Target, the GCN5-like protein acetyltransferase Rv2170 from Actinomycetes (possibly one domain of it): MAIFLIDLPPSDMERRLGDALTVYVDAMRYPRGTETLRAPMWLEHIRRRGWQAVAAVEVTAAEQAEAADTTALPSAAELSNAPMLGVAYGYPGAPGQWWQQQVVLGLQRSGFPRLAIARLMTSYFELTELHILPRAQGRGLGEALARRLLAGRDEDNVLLSTPETNGEDNRAWRLYRRLGFTDIIRGYHFAGDPRAFAILGRTLPL
Starting binder, a nanobody of 114 residues: QVQLVETGGGLVQPGGSLRLSCTASGFTGRFGLMTWYRQAPGKQRELVAVIFTGLRLTNYTDSVRGRFTISRDNTKNMVYLQMNSLKPEDTAVYYCNVGNNKSWGQGTQVTVSS

Folding the sequences together gives this model.
């Protein structure tokens, strides 16, 4: 079994949306059926300017044998159809996005001056989703996906939100701290969500 | 409970430079933002500069852009304001602040006059 990181163009993500959503639901331990509830949102995201995705995929021994040369990489077609272990995607922030509007409200309520809010919102990539199947966790794939997704980005910063469930004692928080993410907002409640979130940020390049 | 101490003010001729320092104690880093404000006699306190301490992002009010530089020493709990090409209209008491803290320090007087 070999693991590869691949880019997912919009058409590939649309075709494989069910696989990506399964990774998300399993990683978050959400109920079955969450995939169909979230699918329209992820489809809308794919259409955003500058949207980008990466995946971690697994190639079996049989698929490697069909490649005919153990020193050669599998074909793009083989990789784009391989079982998905992890997925990450994001897009540049823009004023019309719901997430940005929520974060601006949170910054205002936290007392940030308009100059600070304006500067922060000028140039950022939102790391929107980053998930690894439970059986594939603990192998550095989250860091590898984040680094591949963010490589070559021209935005000043990357921003994300993450639940504060169990404080900072979970894999996502350990990853973000290891990558040098810092707090921007803590204890924030998005509209319609009873959970507290942190808004974290990190200067690019990683 | 945040305590703010501003230093580095003084009397300087037009075109001169000063470097202000701010020490913040009791600040937990809750918001990761540090600011400089100023208040001239008879005027409202106005924002001068901001820095996101974890992002190296800065911004300035237009009247000081290109002349003032806000910075932080990552190894110290201090923020600085380097003021170059000073003008008489920069004369004010300068105050720093952190996050959304509502209390102010004593400030430091900057006077630009020939």
């Amino acid at each position: 079994m070999a693991i590869f990181l691949i880019d997912l163009p919009p058409s590939d993500m649309e075709r494989r949306l069910g696989d990506a959503l399964t990774v998300y639901v399993d990683a978050m331990r959400y109920p079955r059926g969450t995939e169909t509830l979230r699918a329209p949102m992820w489809l809308e995201h794919i259409r955003r300017r500058g949207w980008q995705a990466v995946a971690a995929v697994e190639v079996t021994a049989a698929e490697q044998a069909e490649a005919a040369d153990t020193t050669a990489l599998p074909s793009a077609a083989e990789l784009s159809n391989a079982p998905m272990l992890g997925v990450a995607y994001g897009y540049p922030g823009a004023p019309g996005q719901w997430w940005q509007q929520q974060v601006v409200l949170g910054l205002q309520r936290s007392g940030f001056p308009r100059l600070a809010i304006a500067r922060l919102m000028t140039s950022y990539f939102e790391l929107t989703e980053l998930h690894i199947l439970p059986r594939a966790q603990g192998r550095g794939l989250g860091e590898a996906l984040a680094r591949r997704l963010l490589a070559g980005r021209d935005e000043d910063n990357v921003l994300l939100s993450t639940p504060e469930t169990n404080g900072e004692d979970n894999r996502a928080w350990r990853l973000y701290r290891r990558l040098g993410f810092t707090d921007i907002i803590r204890g924030y409640h998005f509209a319609g969500d009873p959970r507290a979130f942190a808004i974290l940020g990190r200067t690019l390049p990683l | 409970q945040v305590q703010l101490v501003e230093t580095g003010g003084g009397l300087v001729q037009p075109g001169g430079s000063l470097r202000l320092s701010c020490t913040a104690s009791g600040f937990t880093g809750r918001f990761g933002l540090m600011t400089w404000y100023r208040q001239a006699p008879g005027k409202q306190r106005e924002l001068v500069a901001v820095i996101f301490t974890g992002l190296r992002l800065t911004n300035y009010t237009d009247s000081v852009r290109g002349r003032f530089t806000i910075s932080r020493d990552n190894t110290k709990n201090m923020v600085y304001l380097q003021m170059n090409s000073l003008k008489p209209e920069d004369t004010a008491v300068y105050y720093c602040n952190v996050g959304n803290n509502k209390s102010w320090g004593q400030g430091t007087q900057v006077t630009v006059s020939s």

Residues are numbered sequentially along each chain as shown, not by an antibody scheme. The binding site on the target centred on a loop and helix running from S110 to L120, where F112, P113, L115, A116 and L120 offered a largely nonpolar surface and R119 added a positive charge. Beside it lay strand residues N157, T182, D183, I184, G201, R202 and T203, with D156 in a neighbouring loop. In the starting model, the binder's CDR1 residues F31 and L33 met F112, and framework residue L47 lay against P113 and L115. CDR2 supplied most of the remaining contacts through V50, F52, L55, L57, T58 and N59, while N100 in CDR3 hydrogen-bonded through its side chain to the backbone of S110. The structures described here are models, and every stated effect on binding rests on a computed interface score, not on an experiment.

The first variant carried a single swap in CDR2, F52->Y. F52 lay against F112, A116 and L120 of the target. After the swap, the binder was predicted to hold on to the target more tightly than the starting design did, and F52->Y became the current lead. Y52 kept all three contacts and added a side-chain hydrogen bond to the backbone of A116. The gain probably came from the hydroxyl, the only group that distinguishes tyrosine from phenylalanine.

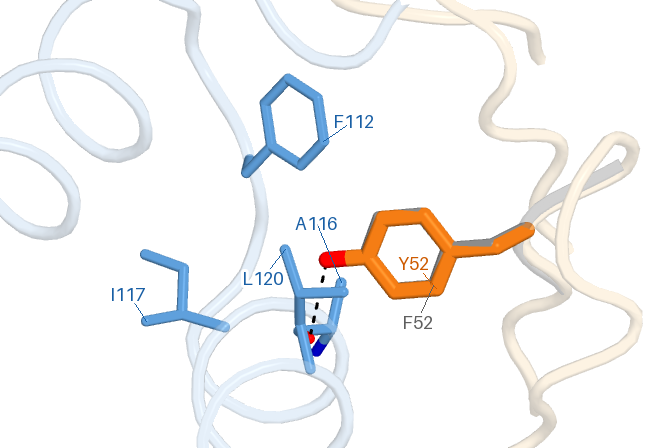
Close-up of F52->Y beside F112, A116, I117 and L120, with the old side chain in gray, the new one in orange and the target's residues in blue. Only one of the repeated predictions is pictured each time, with dashes for its possible hydrogen bonds; only those that persist from model to model count as bonds in the text.

The next variant was T58->S, also in CDR2. T58 used its backbone, not its side chain, to hydrogen-bond to R119 of the target. In essence, the swap pushed predicted binding nowhere, and the current lead stayed in place. S58 made the same backbone hydrogen bond. The methyl group lost from threonine had apparently contributed little.

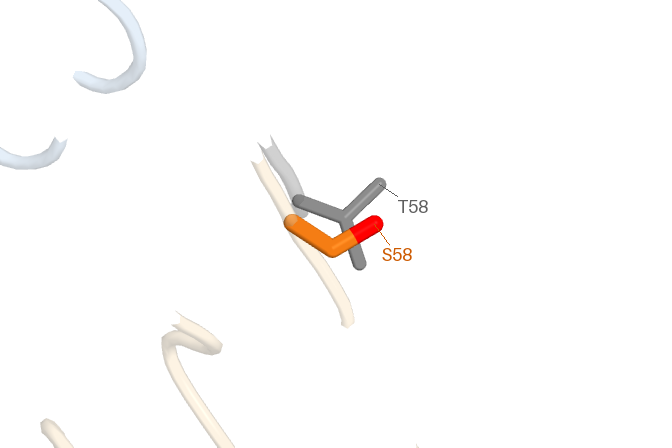
Close-up of T58->S, where no target residue lies close enough to be drawn.

Y52->L/R56->S changed two CDR2 positions. Y52 lay against F112, A116 and L120 and hydrogen-bonded to the backbone of A116, whereas R56 only came near T203. Carrying both swaps, the modelled complex appeared far less stable than the current lead, which was retained. L52 still met F112 and A116 but had lost L120 and the hydrogen bond, and S56 had no steady partner. V50 gained L115, while L33 lost A116. Leucine has neither an aromatic ring nor a hydroxyl, which may explain much of the drop, although the pair was not separated.

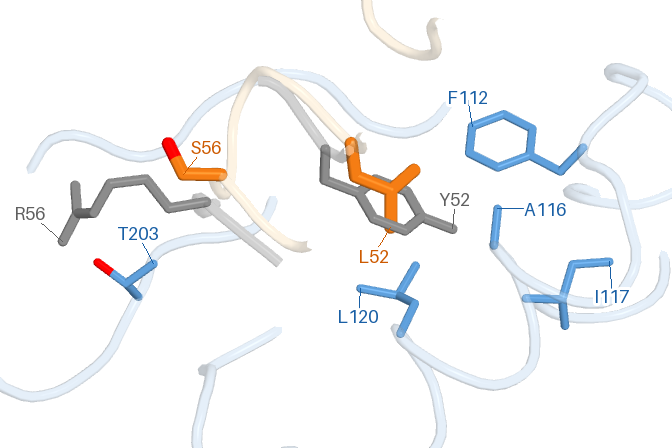
Close-up of Y52->L/R56->S beside F112, A116, I117, L120 and T203.

R30->S/Y52->F paired a CDR1 swap with one in CDR2. R30 lay close to D183 of the target without a firm contact, and Y52 had the contacts already described. R30->S/Y52->F: probably a worse binder than the current lead, by prediction, and it was not carried forward. F52 kept F112, A116 and L120 but could no longer form the hydrogen bond to A116, while S30 sat loosely near D183 and R186. The missing hydroxyl is a likely contributor, but a share from the arginine swap cannot be excluded.

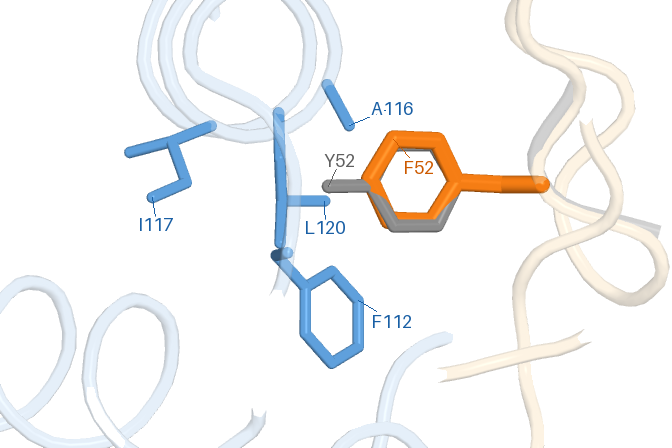
Close-up of Y52->F, from the variant R30->S/Y52->F, beside F112, A116, I117 and L120.

R56->S/N100->Q joined CDR2 to CDR3. R56 was only near T203, and N100 was close to S110. After these swaps, the binder was predicted to hold on to the target about as tightly as the current lead did, so the lead did not change. S56 remained near T203, and Q100 rested against S110. Glutamine is also polar and uncharged, only slightly longer than asparagine, which may be why the exchange was tolerated.

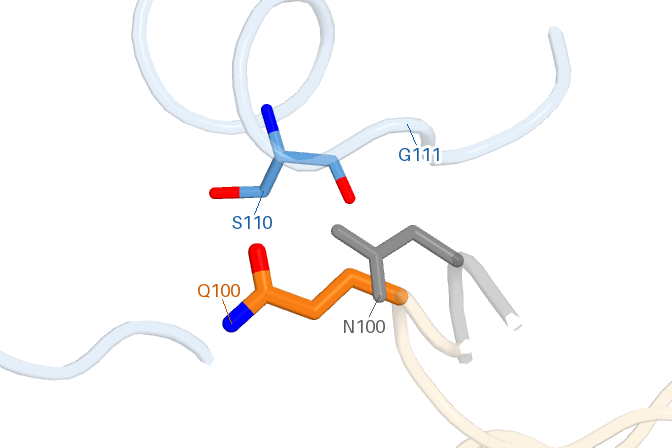
Close-up of N100->Q, from the variant R56->S/N100->Q, beside S110 and G111.

F31->Y/L57->Y placed tyrosine in both CDR1 and CDR2. F31 approached F112, D183 and I184, while L57 lay against R119, L120 and N157. In essence, the pair pushed predicted binding sharply downward, and the current lead was kept. The modelling settled on no reliable placement for the variant, so neither new side chain could be assigned contacts. Tyrosine is larger and more polar than leucine and may have suited position 57 poorly, but the two swaps were not tested apart.

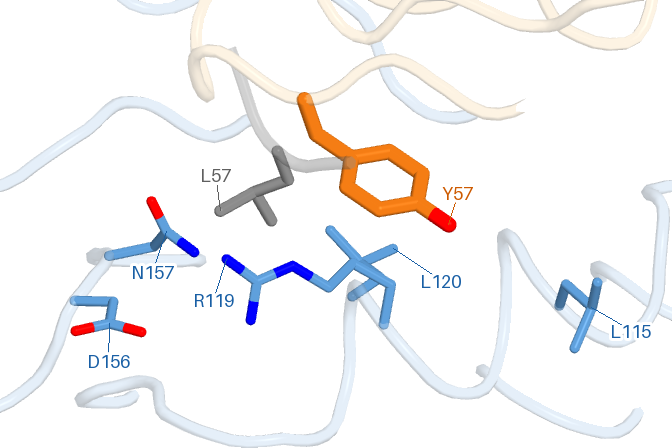
Close-up of L57->Y, from the variant F31->Y/L57->Y, beside L115, R119, L120, D156 and N157.

L55->Q was a single swap in CDR2. L55 lay against G201 and R202 and formed a backbone hydrogen bond to T203. Carrying L55->Q, the modelled complex appeared far less stable than the current lead, which again stayed in place. The predicted pose was too uncertain to give Q55 any contacts. A plausible reason is that glutamine replaced a nonpolar side chain with a polar amide that would have to give up water on binding.

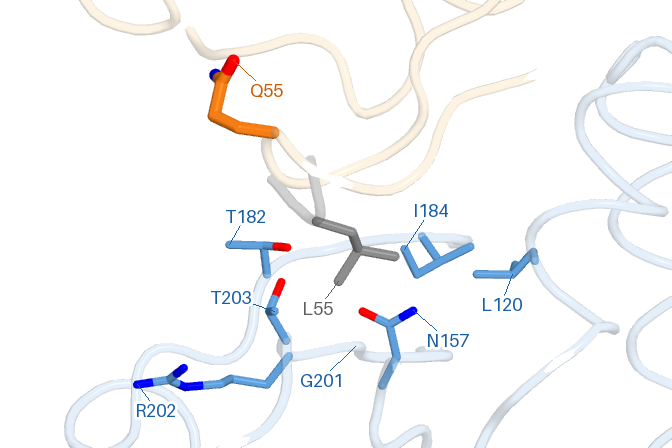
Close-up of L55->Q, laid onto the earlier design's pose, beside L120, N157, T182, I184, G201, R202 and T203.

G54->N changed the neighbouring CDR2 residue. G54 had no side chain and merely came near T182 of the target. G54->N: probably a much worse binder than the current lead, by prediction, so the lead was unchanged. No dependable pose emerged. The sparse contacts of G54 do not explain so large an effect; the bulk that asparagine adds is one possibility.

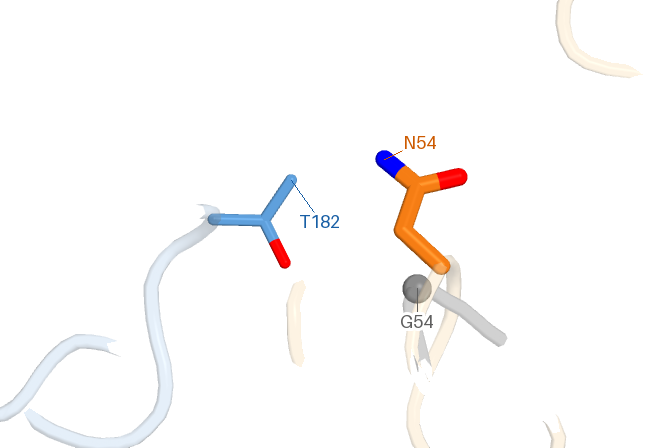
Close-up of G54->N beside T182.

L33->I/L57->P altered CDR1 and CDR2 together. L33 lay against F112, P113 and A116, and L57 against R119, L120 and N157. After the two swaps, the binder was predicted to hold on to the target far more loosely than the current lead did, and they were not kept. The model again gave no trustworthy placement. Proline is smaller than leucine and restricts the backbone, so it may have disturbed CDR2, but the share due to L33->I is unknown.

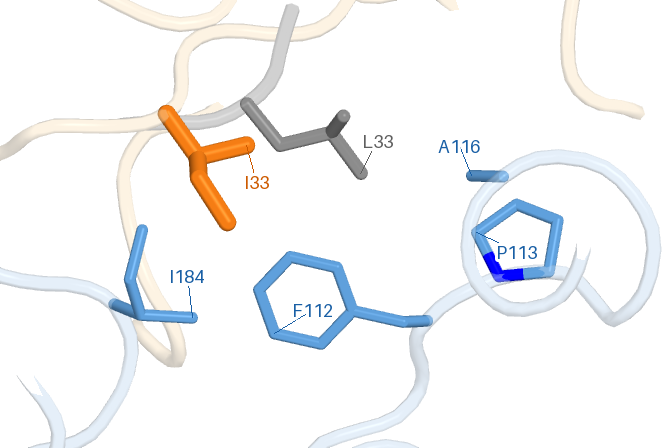
Close-up of L33->I, from the variant L33->I/L57->P, beside F112, P113, A116 and I184.

G99->P was a single swap in CDR3. G99 had no steady contact with the target. In essence, it pushed predicted binding strongly upward, and the variant carrying it became the current lead. P99 lay against F112. Elsewhere on the binder, T35 gained P113, L47 gained R114 and V50 gained L115. The likely benefit was a compact, nonpolar side chain beside F112 where glycine had offered none.

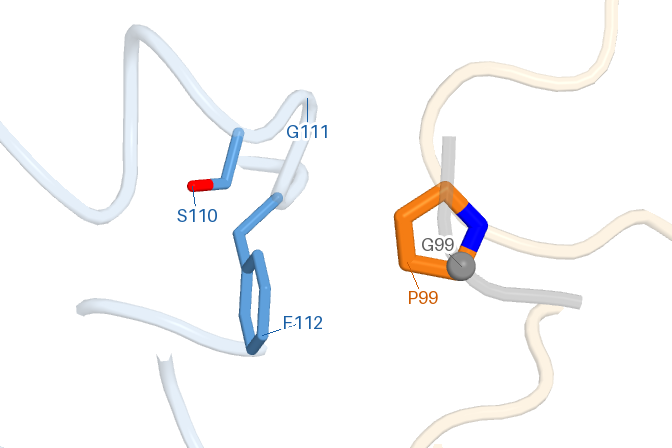
Close-up of G99->P beside S110, G111 and F112.

L55->G/L57->S reduced two CDR2 side chains at once. L55 met G201 and R202 and made its backbone hydrogen bond to T203; L57 met R119, L120 and N157. Carrying both swaps, the modelled complex appeared far less stable than the current lead, which was retained. The position of the binder was too unsure for contacts to be read for G55 or S57. Losing two leucine side chains probably removed much nonpolar contact, though the contribution of each remained unresolved.

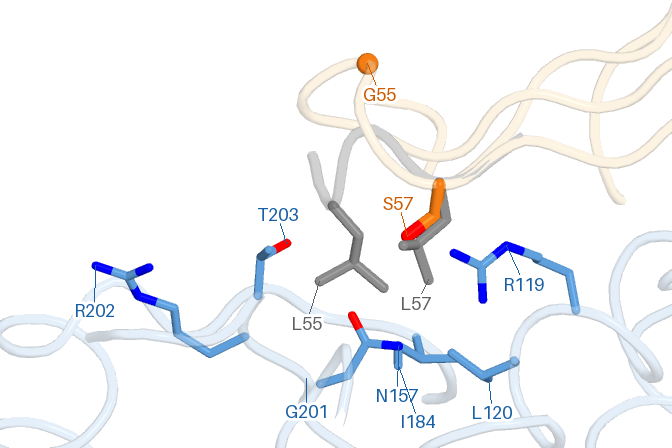
Close-up of L55->G/L57->S, laid onto the earlier design's pose, beside R119, L120, N157, I184, G201, R202 and T203.

G32->P/N100->G combined CDR1 with CDR3. G32 had no steady target contact, while N100 lay against S110 and hydrogen-bonded through its side chain to that residue's backbone. G32->P/N100->G: probably a better binder than the current lead, by prediction, and the pair was carried forward as the new lead. P32 lay against F112 and I184, and G100 kept a link to S110 through a hydrogen bond between the two backbones. R56 gained contact with T203, including a backbone hydrogen bond, while L47 lost R114 and L55 lost its own bond to T203. Proline's added nonpolar surface may have helped, but the pair cannot be divided into separate effects.

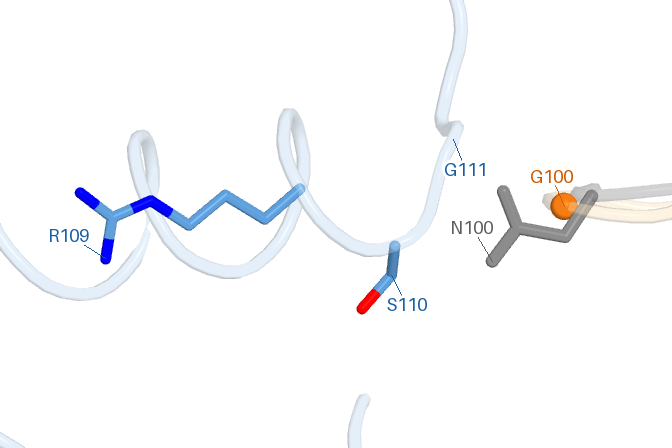
Close-up of N100->G, from the variant G32->P/N100->G, beside R109, S110 and G111.

L33->Y tested CDR1 position 33 alone. L33 lay against F112, P113 and A116. After the swap, the binder was predicted to hold on to the target far more loosely than the current lead did, so the lead stood. The modelling reached no reliable pose for Y33. Tyrosine's larger, partly polar side chain was probably a poor match for the nonpolar surroundings that leucine had occupied.

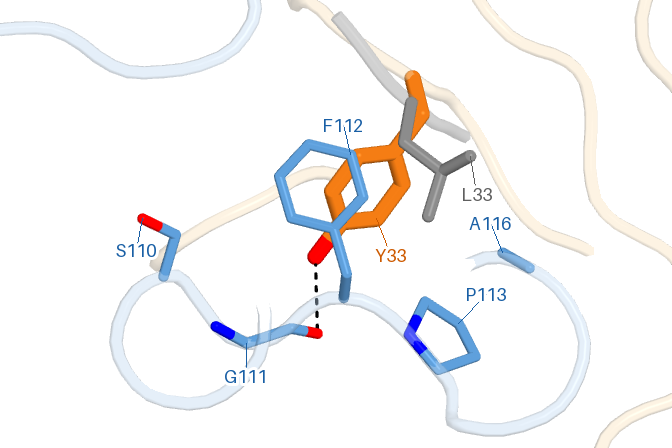
Close-up of L33->Y beside S110, G111, F112, P113 and A116.

L33->F/L57->K changed the same CDR1 position along with CDR2 position 57. L33 faced F112, P113 and A116; L57 faced R119, L120 and N157. In essence, the pair pushed predicted binding steeply downward, and the current lead remained. Neither new residue had a dependable placement. Lysine would have brought a positive charge towards the target's own R119, a likely source of repulsion, although L33->F may also have contributed.

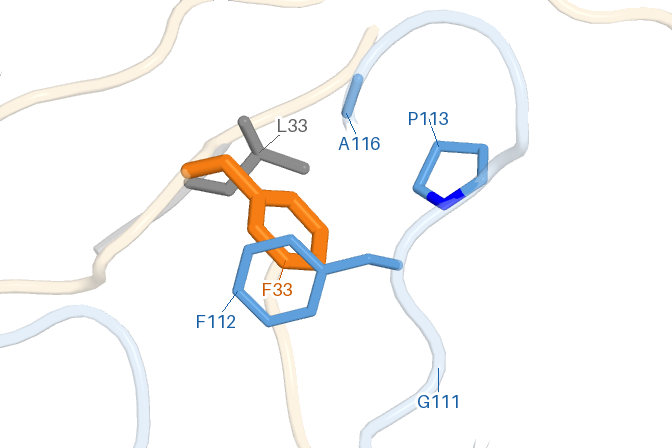
Close-up of L33->F, from the variant L33->F/L57->K, laid onto the earlier design's pose beside G111, F112, P113 and A116.

P99->Y returned to CDR3. P99 lay against G111 and F112. Carrying P99->Y, the modelled complex appeared far less stable than the current lead, which was kept. Y99 actually touched more of the target, meeting S110, G111 and F112 and hydrogen-bonding through its side chain to the backbone of S110. P32, however, lost both F112 and I184, and R56 lost its backbone hydrogen bond to T203. The bulk of tyrosine may have displaced these neighbours, at a cost greater than its own contacts repaid.

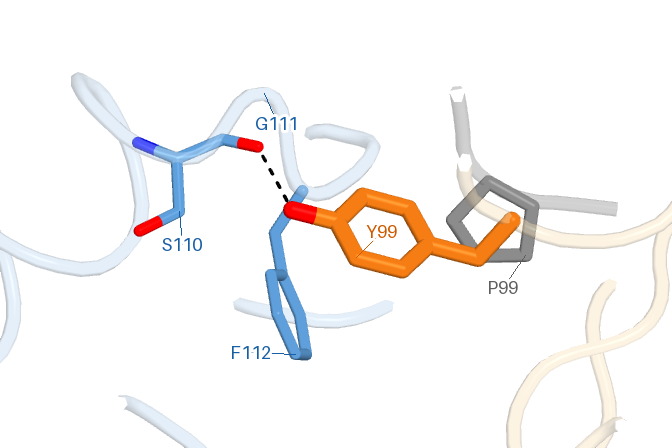
Close-up of P99->Y, with the old binder laid onto the new pose, beside S110, G111 and F112.

Y52->E was a single CDR2 swap. Y52 lay against F112, A116, L120 and I184 and hydrogen-bonded to the backbone of A116. Y52->E: probably a much worse binder than the current lead, by prediction, and it was not adopted. E52 had no steady target contact. P32 lost F112 and I184, and L33 lost A116, whereas R30 gained T182 and R56 gained D156 and a backbone hydrogen bond to N157. A negatively charged side chain was probably ill suited to this nonpolar patch.

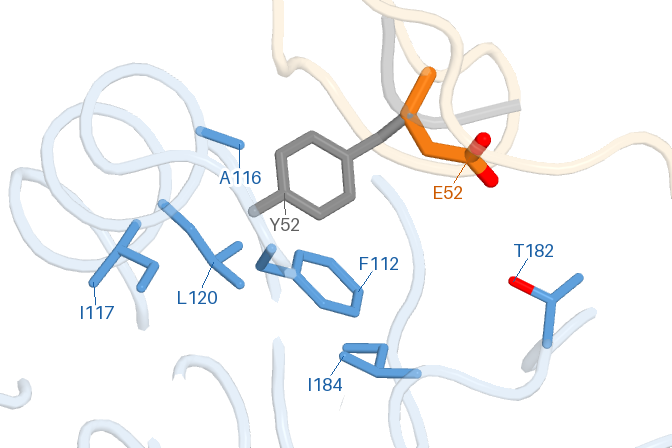
Close-up of Y52->E beside F112, A116, I117, L120, T182 and I184.

The last lead, and so the best design overall, carried F52->Y, G99->P, G32->P and N100->G. It was predicted to bind far better than the starting nanobody.

Final design: QVQLVETGGGLVQPGGSLRLSCTASGFTGRFPLMTWYRQAPGKQRELVAVIYTGLRLTNYTDSVRGRFTISRDNTKNMVYLQMNSLKPEDTAVYYCNVPGNKSWGQGTQVTVSS

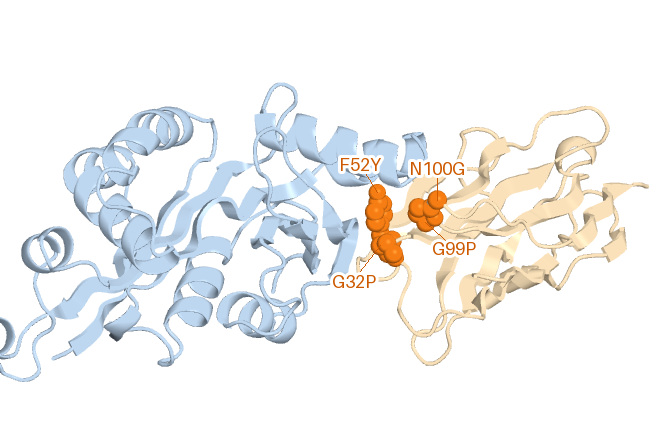
The whole final complex, with the target in pale blue, the binder in pale orange and the side chains that differ from the start shown as orange spheres.

Taken together, the predictions favored a binder that covers F112 and its nonpolar neighbours closely while also using the target's exposed backbone. Position 52 carried much of this: the models favored tyrosine, which covered F112, A116 and L120 and also hydrogen-bonded to the backbone of A116. Its advantage over phenylalanine was seen in a single swap, and glutamate, also tested alone, was strongly disfavored. Leucine fared far worse too, but only alongside a second swap. Position 99 favored compact, nonpolar proline over both glycine and bulky tyrosine, which shows that more contacts at one residue need not mean stronger predicted binding.

Leucine was the favored residue at positions 33, 55 and 57. The single swaps L33->Y and L55->Q were strongly disfavored. Every replacement at position 57 also fared far worse, but always in company, so the case for leucine there is consistent without being isolated. G54 was best left as glycine, for reasons the contacts do not reveal.

Position 100 seemed to need only some link to S110, whether from a polar side chain or from the backbone, since glutamine and glycine were both accepted in combinations. Proline at position 32 was favored only together with glycine at 100. Position 58 tolerated serine, probably because its hydrogen bond to R119 came from the backbone. For this site, then, the predictions favored well-fitted nonpolar side chains, with polar groups placed where they meet the target's backbone, and spoke against negative charge at position 52, tyrosine at 33 and 99, and loss of the CDR2 leucines.